Fitting a nanobody to N-acetylglutamate synthase

How can a binder cover a greasy surface while accommodating the charged and polar groups scattered around it? That is the problem posed by this site on N-acetylglutamate synthase from Gordonibacter sp., where strands and loops mix hydrophobic side chains with acids and bases. All structures and binding effects described here are computed, and none has been measured.

The target, possibly one domain of the enzyme: MDARTSFRYRQRGTVVWAEYDGGDIVQGHLLGTVDARGGLRFHYHHLNAQGEMRAGVCESTPCLLPDGRLRMEESWQWLTDDCSAGHSVIEEA

The starting nanobody: QLQLVESGGGLVQAGGSMRLSCAASRNIFLDAVGWHRQAPGKQRELVAKIYFPLTYLADSVKGRFTISRDNTKNTVYLQMNSLKVEDTAVYYCAATDLSAGKTYWGQGTQVTVSS

In silico complex, binder last:
């Protein structure tokens, strides 16, 4: 997500949800679960500044590297438009 | 914005125990929260980190320190046992939101271990 996007996360047990906005996003919502190893799986949808509705699913798998840095492996799939999918790895600097 | 406030530091004799607390201004269940320390004239070093249920401890403190989290209080704890003089430092709490690429730091709390 763009660094200009603000998320307001809440959690009840293994259920996680949030509202988000900022950058090109007018209003967004996500709902998902966190598993026992810290893995996160959520569905999201938002309205962008062009008036388009976007929806997708994301999975996030964390690990702590031997030096303590957090690494996240993320995969996502859009459920709208061309239903494209992708993967990325994000590491603490 | 995320604010972090450390507490629990002070003076303790070698061999003693102490617990540090890091209270966050919002829930931190999606943040990696760590304790760093900086002794005079030394670089700041990572001591422990939690991204529940995952934990990390630096080799210099394994077996002596424990990190834990209380989600109902938005608080992360560092339990320090068998303290040594070389553990003397300012201890800082840091929380990282990796998706946003932001790290938030507390003001630090002094831990002094006397022989």
């Amino acid at each position: 997500m763009d660094a200009r996007t603000s998320f307001r996360y809440r959690q009840r047990g293994t259920v996680v949800w949030a509202e988000y906005d900022g950058g090109d996003i007018v209003q967004g919502h996500l709902l998902g679960t966190v598993d026992a190893r810290g893995g996160l799986r959520f569905h999201y949808h938002h309205l962008n500044a062009q008036g388009e509705m976007r929806a997708g699913v994301c999975e996030s798998t964390p690990c702590l590297l031997p030096d303590g840095r957090l690494r996240m492996e993320e995969s996502w799939q859009w459920l709208t438009d061309d239903c494209s999918a992708g993967h990325s790895v994000i590491e603490e600097a | 914005q995320l604010q972090l406030v450390e507490s629990g530091g002070g003076l303790v004799q070698a061999g003693g125990s102490m617990r540090l607390s890091c209270a966050a201004s919002r829930n931190i269940f999606l943040d990696a929260v760590g304790w760093h320390r900086q002794a005079p004239g030394k670089q700041r070093e990572l001591v422990a980190k939690i991204y529940f249920p995952l934990t990390y401890l630096a080799d210099s403190v394994k077996g002596r320190f424990t990190i834990s989290r209380d989600n109902t209080k938005n608080t992360v704890y560092l339990q320090m046992n068998s303290l040594k003089v070389e553990d003397t430092a300012v201890y800082y709490c840091a929380a990282t939101d990796l998706s946003a690429g932001k790290t938030y730091w507390g003001q630090g709390t002094q831990v002094t271990v006397s022989s």

Numbering runs sequentially along each chain, and residues belong to the nanobody unless assigned to the target. Each mutant is made from the parent, the best design so far.

Is the mutant with F to E at position 29 and T to I at position 55 expected to keep, gain or lose binding?

Prediction: Likely to lose binding. The parent's F29 rests on target Q11 and V16, while T55 only grazes target L64. The mutant cannot be placed reliably, but a charge may be a poor substitute for that ring.

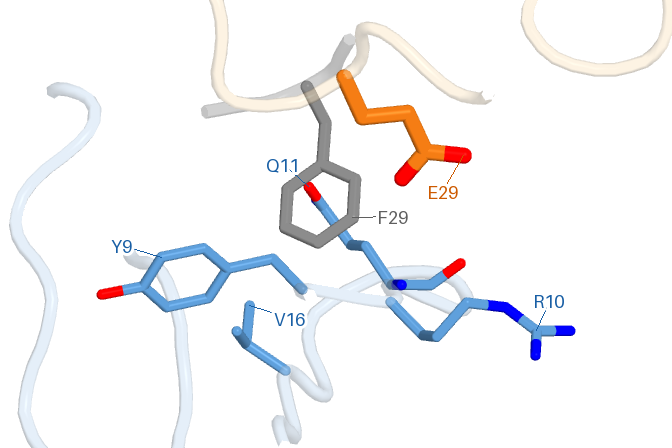
F to E at position 29 near target Q11 and V16, with the old side chain gray, the new one orange and target residues blue. These views use one predicted model apiece and draw its polar contacts as dashes; the text counts only contacts that most of the models share.

If we introduce K to T at position 49 and S to A at position 99, should the binder improve?

Prediction: No, expect a large decline. K49 forms a salt bridge with target E92 and a hydrogen bond to the backbone of target G68, whereas S99 hardly makes contact. No dependable pose emerges, though threonine is uncharged and probably too short to replace lysine.

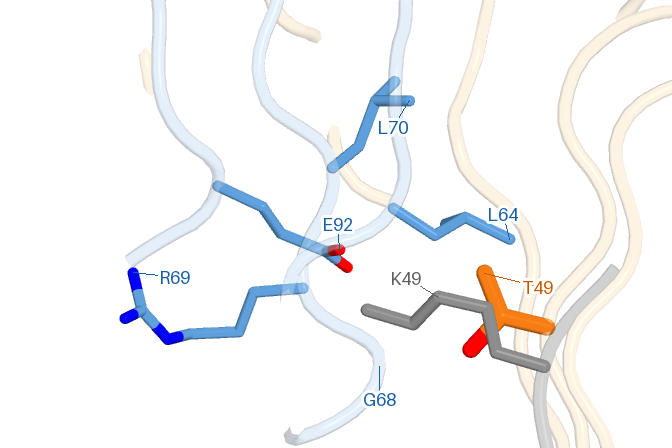
K to T at position 49 near target G68 and E92.

If we make P to Q at position 53 and Y to M at position 56, do we lose affinity?

Prediction: No, affinity is kept, and the parent stays. Position 53 trades packing on target R37 for a backbone hydrogen bond with target A36. M56 still touches target G68 but misses D67, so gain and loss may cancel.

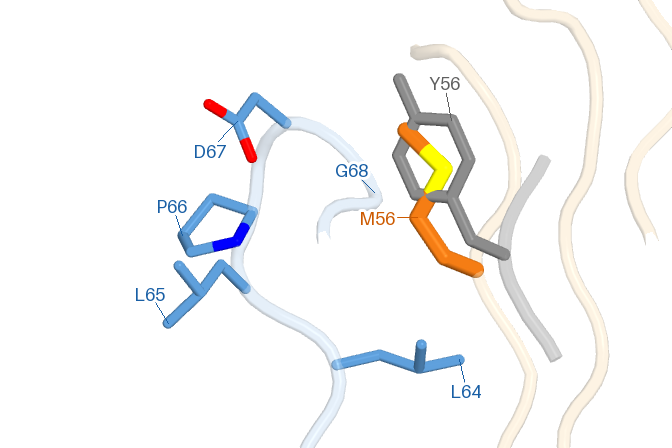
Y to M at position 56 near target D67 and G68.

What happens to binding with F to Y at position 29 and S to E at position 99?

Prediction: Likely to hold steady, so neither mutation is retained. The ring at 29 stays on target Q11 and shifts from target V16 to V34. E99 brings a like charge near target E74, without an evident net cost.

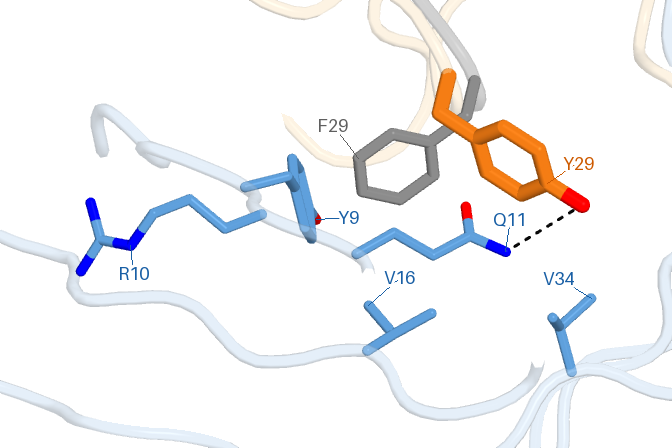
F to Y at position 29 near target Q11, V16 and V34.

Should L to F at position 30 and F to W at position 52 improve the binder?

Prediction: Yes, improvement is expected, and this becomes the parent. F30 adds target V16 to leucine's contacts with target Y9 and L40. W52 lies against target V34, where phenylalanine only brushed target G38. Either larger side chain may bury more hydrophobic surface.

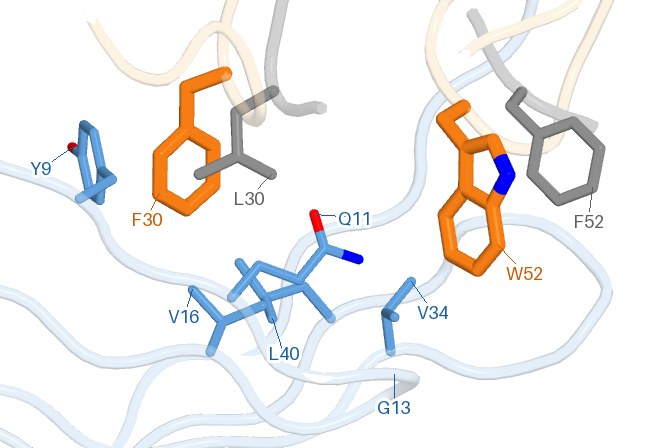
L to F at position 30 and F to W at position 52 near target Y9, V16, V34 and L40.

Do we lose affinity with Y to H at position 51 and L to R at position 98?

Prediction: Yes, affinity falls sharply. R98 bonds with target S60 and E74 but abandons leucine's packing on target L70, I90, E91 and E92. H51 loses target M72. The new polar bonds apparently cannot repay the lost packing.

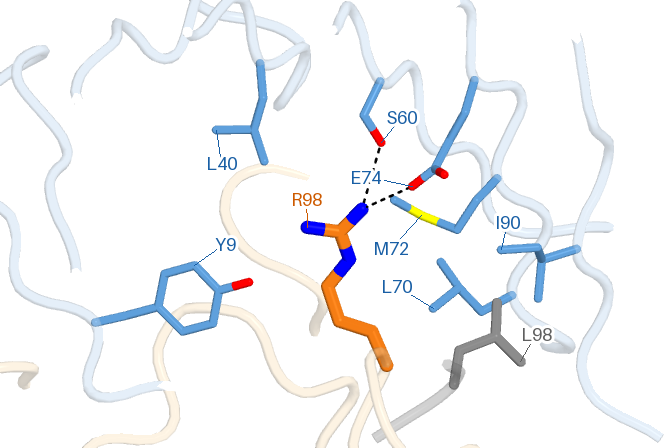
L to R at position 98 near target S60, L70, E74 and I90.

Would F to I at position 29 and Y to N at position 51 preserve, strengthen or weaken binding?

Prediction: Likely to weaken it. I29 gives up target V16 and V34 for Y9, and N51 keeps target L70 but loses P62 and M72. The smaller side chains probably leave hydrophobic surface uncovered.

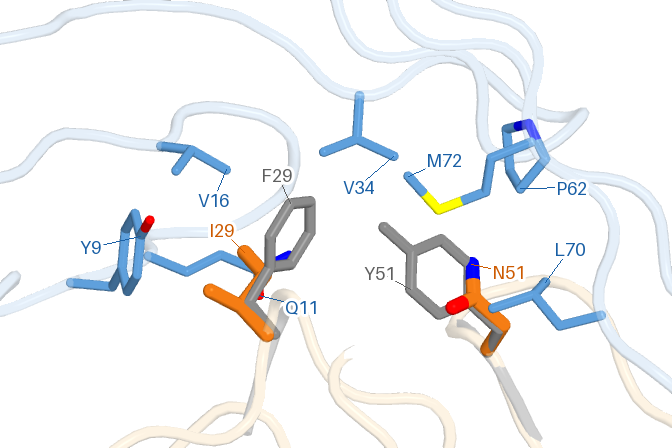
F to I at position 29 and Y to N at position 51 near target V16, P62 and L70.

If we introduce N to T at position 27 and K to N at position 49, should we expect improvement?

Prediction: No, expect a steep decline. In the parent, N27 touches target Y9 and K49 links target G68 and E92. The mutant's pose is uncertain, but this second setback without lysine suggests that its bonds matter.

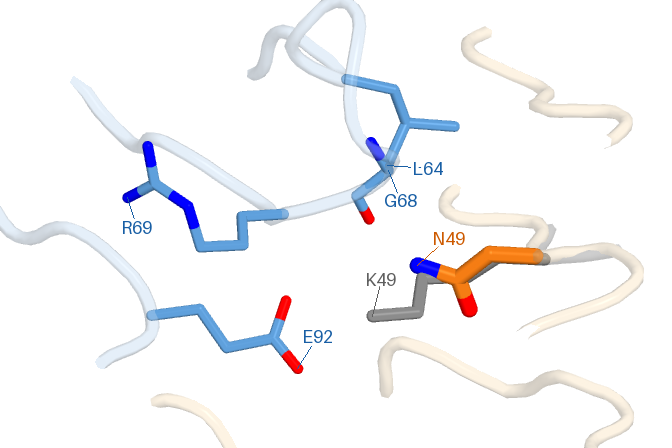
K to N at position 49, overlaid on the parent's pose, near target G68 and E92.

If we make F to Y at position 30 and L to V at position 54, does affinity drop?

Prediction: Yes, greatly, and no trustworthy pose is found. The added hydroxyl may sit badly among target Y9, V16 and L40, and valine may lack leucine's reach across target R37 and P62 to L64.

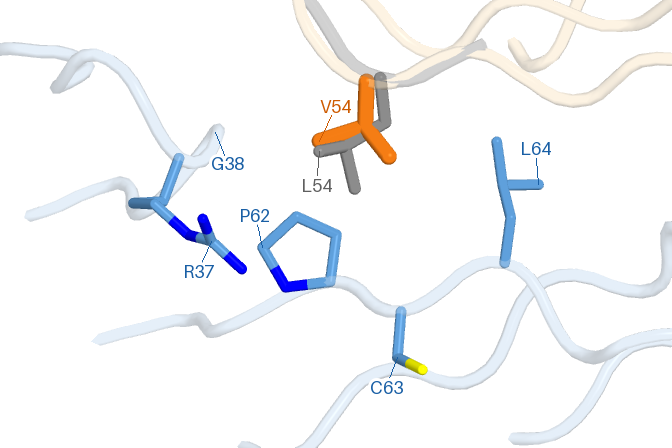
L to V at position 54 near target R37, P62 and L64.

How does binding fare with L to H at position 54 and T to P at position 96?

Prediction: Likely to stay level, leaving the parent in place. H54 preserves packing along target P62 to L64 and adds hydrogen bonds to the target backbone at R37 and P62. These may offset the loss of threonine's hydrogen bond to target E92.

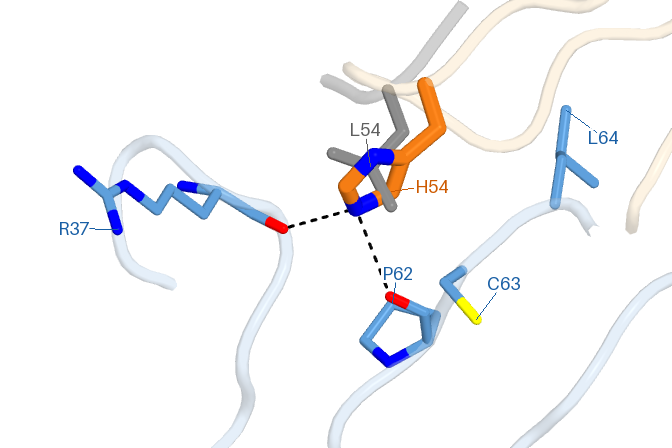
L to H at position 54 near target R37 and P62.

Should we expect a better binder from F to I at position 29 and L to V at position 98?

Prediction: No, expect no meaningful change, and the parent stands. I29 exchanges target V34 for Y9, while V98 keeps all of leucine's partners except target M72. Both remain hydrophobic, which seems sufficient.

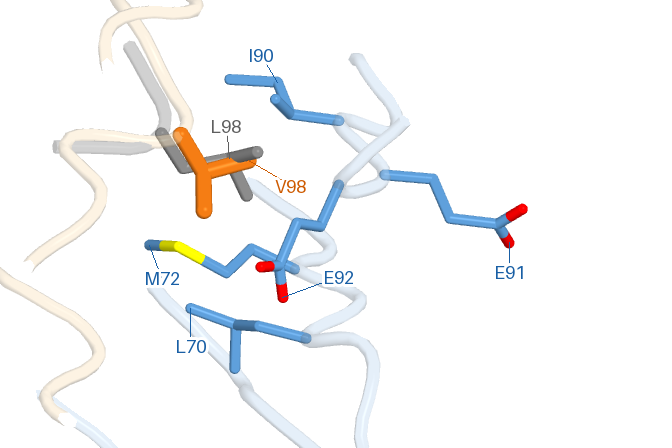
L to V at position 98 near target L70, M72 and I90.

Do N to D at position 27 and Y to M at position 51 cost affinity?

Prediction: No, affinity is about the same, and neither is carried forward. D27 adds a hydrogen bond to the backbone of target Y9. M51 loses target M72 but holds P62 and L70, suggesting that a nonpolar chain can stand in for the ring.

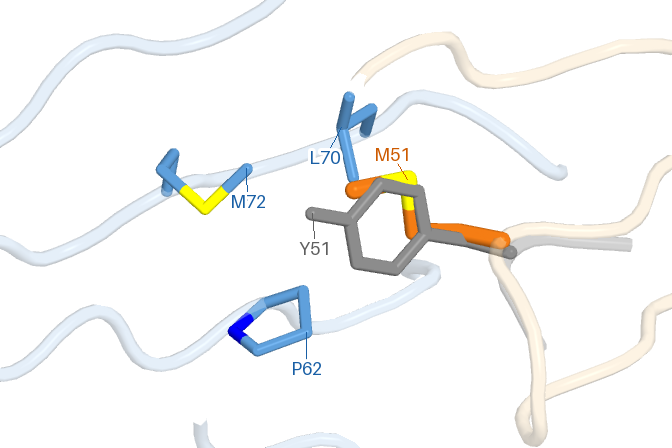
Y to M at position 51 near target P62, L70 and M72.

Does the mutant with F to L at position 30 and S to R at position 99 keep, gain or lose binding?

Prediction: Likely to gain binding, making it the new parent. Where serine had no steady partner, R99 forms a salt bridge with target E74, hydrogen bonds to target S60 and lies against target F7 and F42. L30 touches the same residues as phenylalanine, so arginine is the likelier contributor, though it is not tested alone.

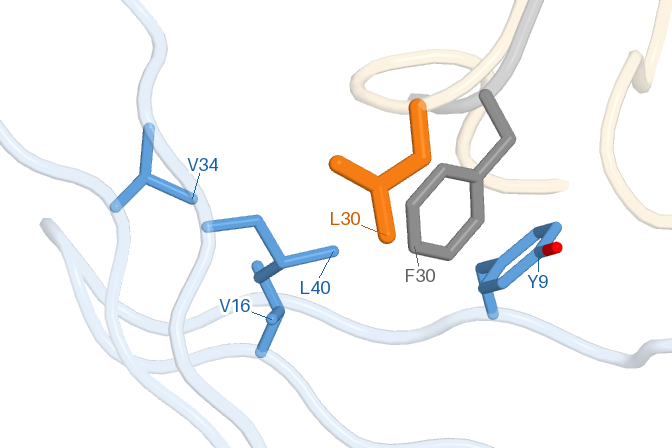
F to L at position 30 near target Y9, V16 and L40.

If we introduce W to Q at position 52 and K to I at position 102, should binding improve?

Prediction: No, expect a decline. Position 52 moves from target A36 to G38, and I102 loses lysine's packing on target R4 and hydrogen bonds to target T5 and S6. The missing ring or the missing bonds could be responsible.

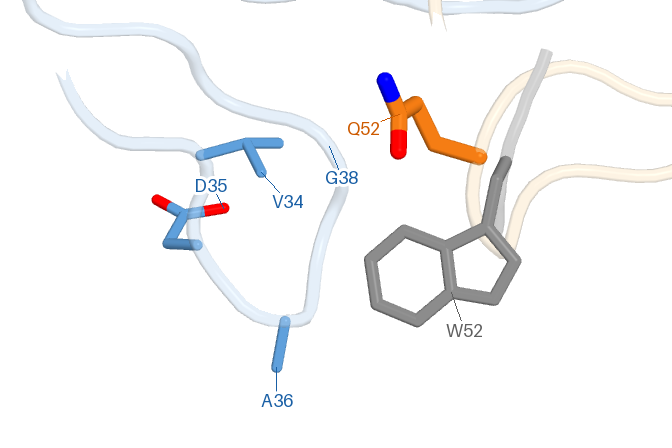
W to Q at position 52 near target A36 and G38.

If we make L to F at position 30 and P to T at position 53, do we lose affinity?

Prediction: No, we gain it, and both mutations join the parent. F30 reaches target V34 as well as Y9, V16 and L40. T53 leaves target R37 and makes two hydrogen bonds to the backbone of target A36, plausibly because threonine has donors that proline lacks.

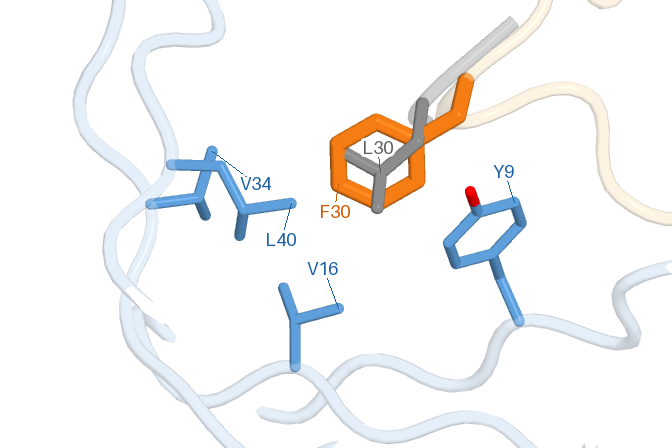
L to F at position 30 near target Y9, V16, V34 and L40.

What should happen to binding with F to W at position 30 and Y to Q at position 51?

Prediction: Likely to fall substantially. Both positions keep their partners, so their own contacts do not explain it. However, W52 and T53 lose contacts with target A36, perhaps because extra bulk at 30 or polarity at 51 shifts their loop.

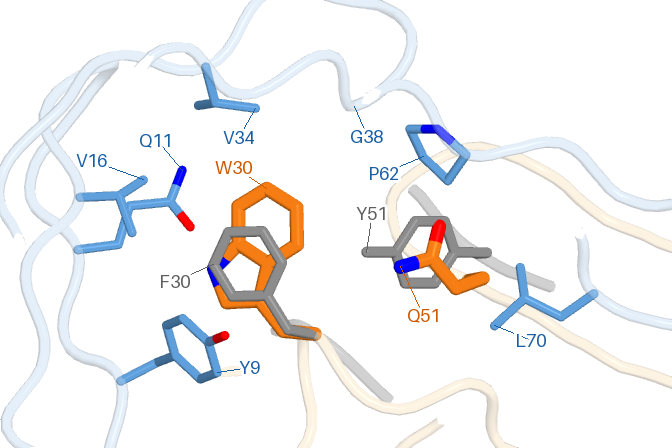
F to W at position 30 and Y to Q at position 51 near target Y9, V34, P62 and L70.

Should F to L at position 29 and F to S at position 30 give a better binder?

Prediction: No, expect a decline. L29 adds target Y9, but S30 loses target V16, V34 and L40. Serine is probably too small and polar for this patch, even with W52 picking up target Y9 and V16.

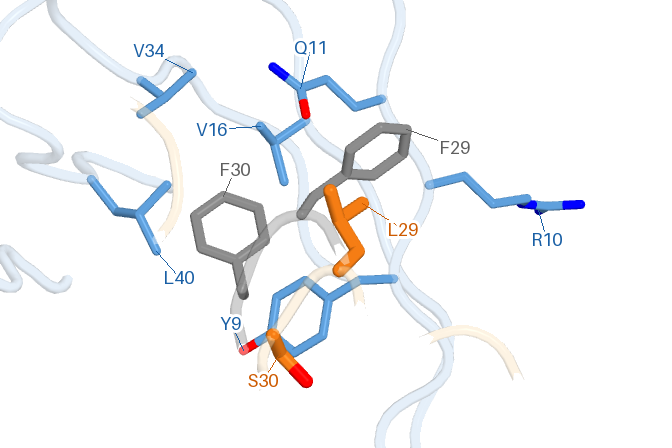
F to L at position 29 and F to S at position 30 near target Y9, V16 and L40.

Is affinity lost with F to R at position 30 and T to Y at position 53?

Prediction: Yes, it falls steeply. R30 retains only target Y9, and Y53 touches target A36 without threonine's hydrogen bonds. A charge at the hydrophobic patch and bulk beside the loop may both hurt.

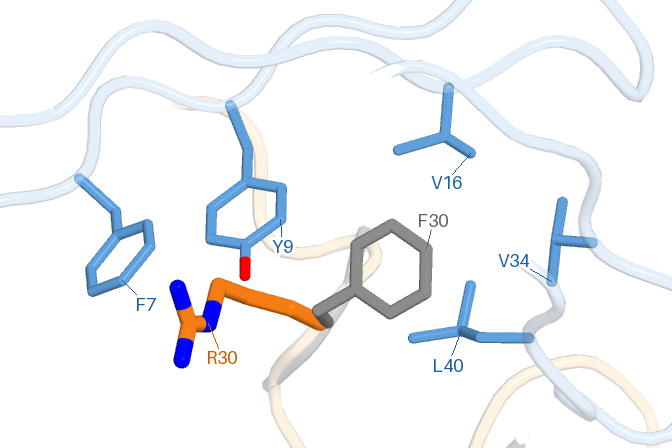
F to R at position 30 near target Y9, V16, V34 and L40.

Is the mutant with T to F at position 53 and Y to D at position 56 expected to keep, gain or lose binding?

Prediction: Likely to lose a great deal. F53 rests on target A36 and R37 but forfeits both hydrogen bonds. D56 loses tyrosine's contacts with target P66 and D67, and the latter may repel it.

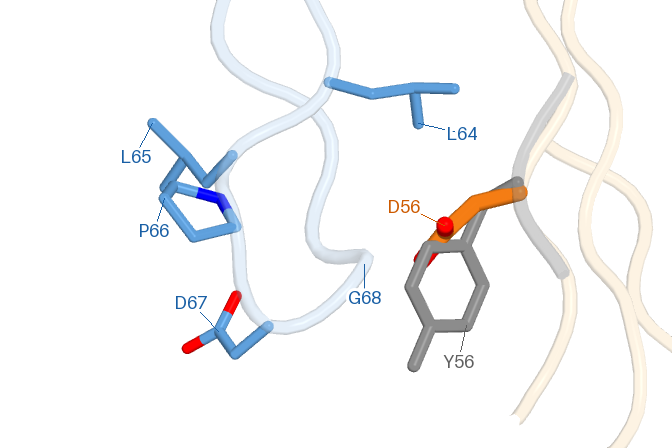
Y to D at position 56 near target P66, D67 and G68.

The best design overall carries L to F at position 30, F to W at position 52, P to T at position 53 and S to R at position 99. It is predicted to bind far better than the start, with a confidently modelled interface.

Its sequence: QLQLVESGGGLVQAGGSMRLSCAASRNIFFDAVGWHRQAPGKQRELVAKIYWTLTYLADSVKGRFTISRDNTKNTVYLQMNSLKVEDTAVYYCAATDLRAGKTYWGQGTQVTVSS

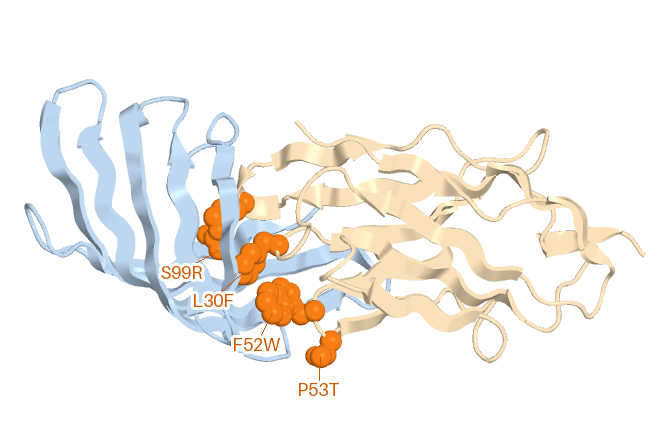
The final complex, with the target pale blue, the binder pale orange and side chains that differ from the start as orange spheres.

What does this target want from a binder? Because mutations come in pairs, individual preferences are inferences. The predictions favor hydrophobic cover: F30 on target Y9, V16, V34 and L40, W52 beside target V34 to G38, and a ring or nonpolar chain at 29. Around target L70, they accept tyrosine or methionine at 51 and leucine or valine at 98, with leucine or histidine at 54 nearby. They also favor well-matched polar partners: K49 for target G68 and E92, T53 for the backbone of target A36, R99 for target S60 and E74, and possibly K102 for target S6.

The predictions argue against replacing K49, putting acids at 29 or 56, placing histidine or amides at 51, adding aromatic rings at 53, or using arginine at 98. At position 30 they favor phenylalanine or leucine over the bulkier or more polar alternatives.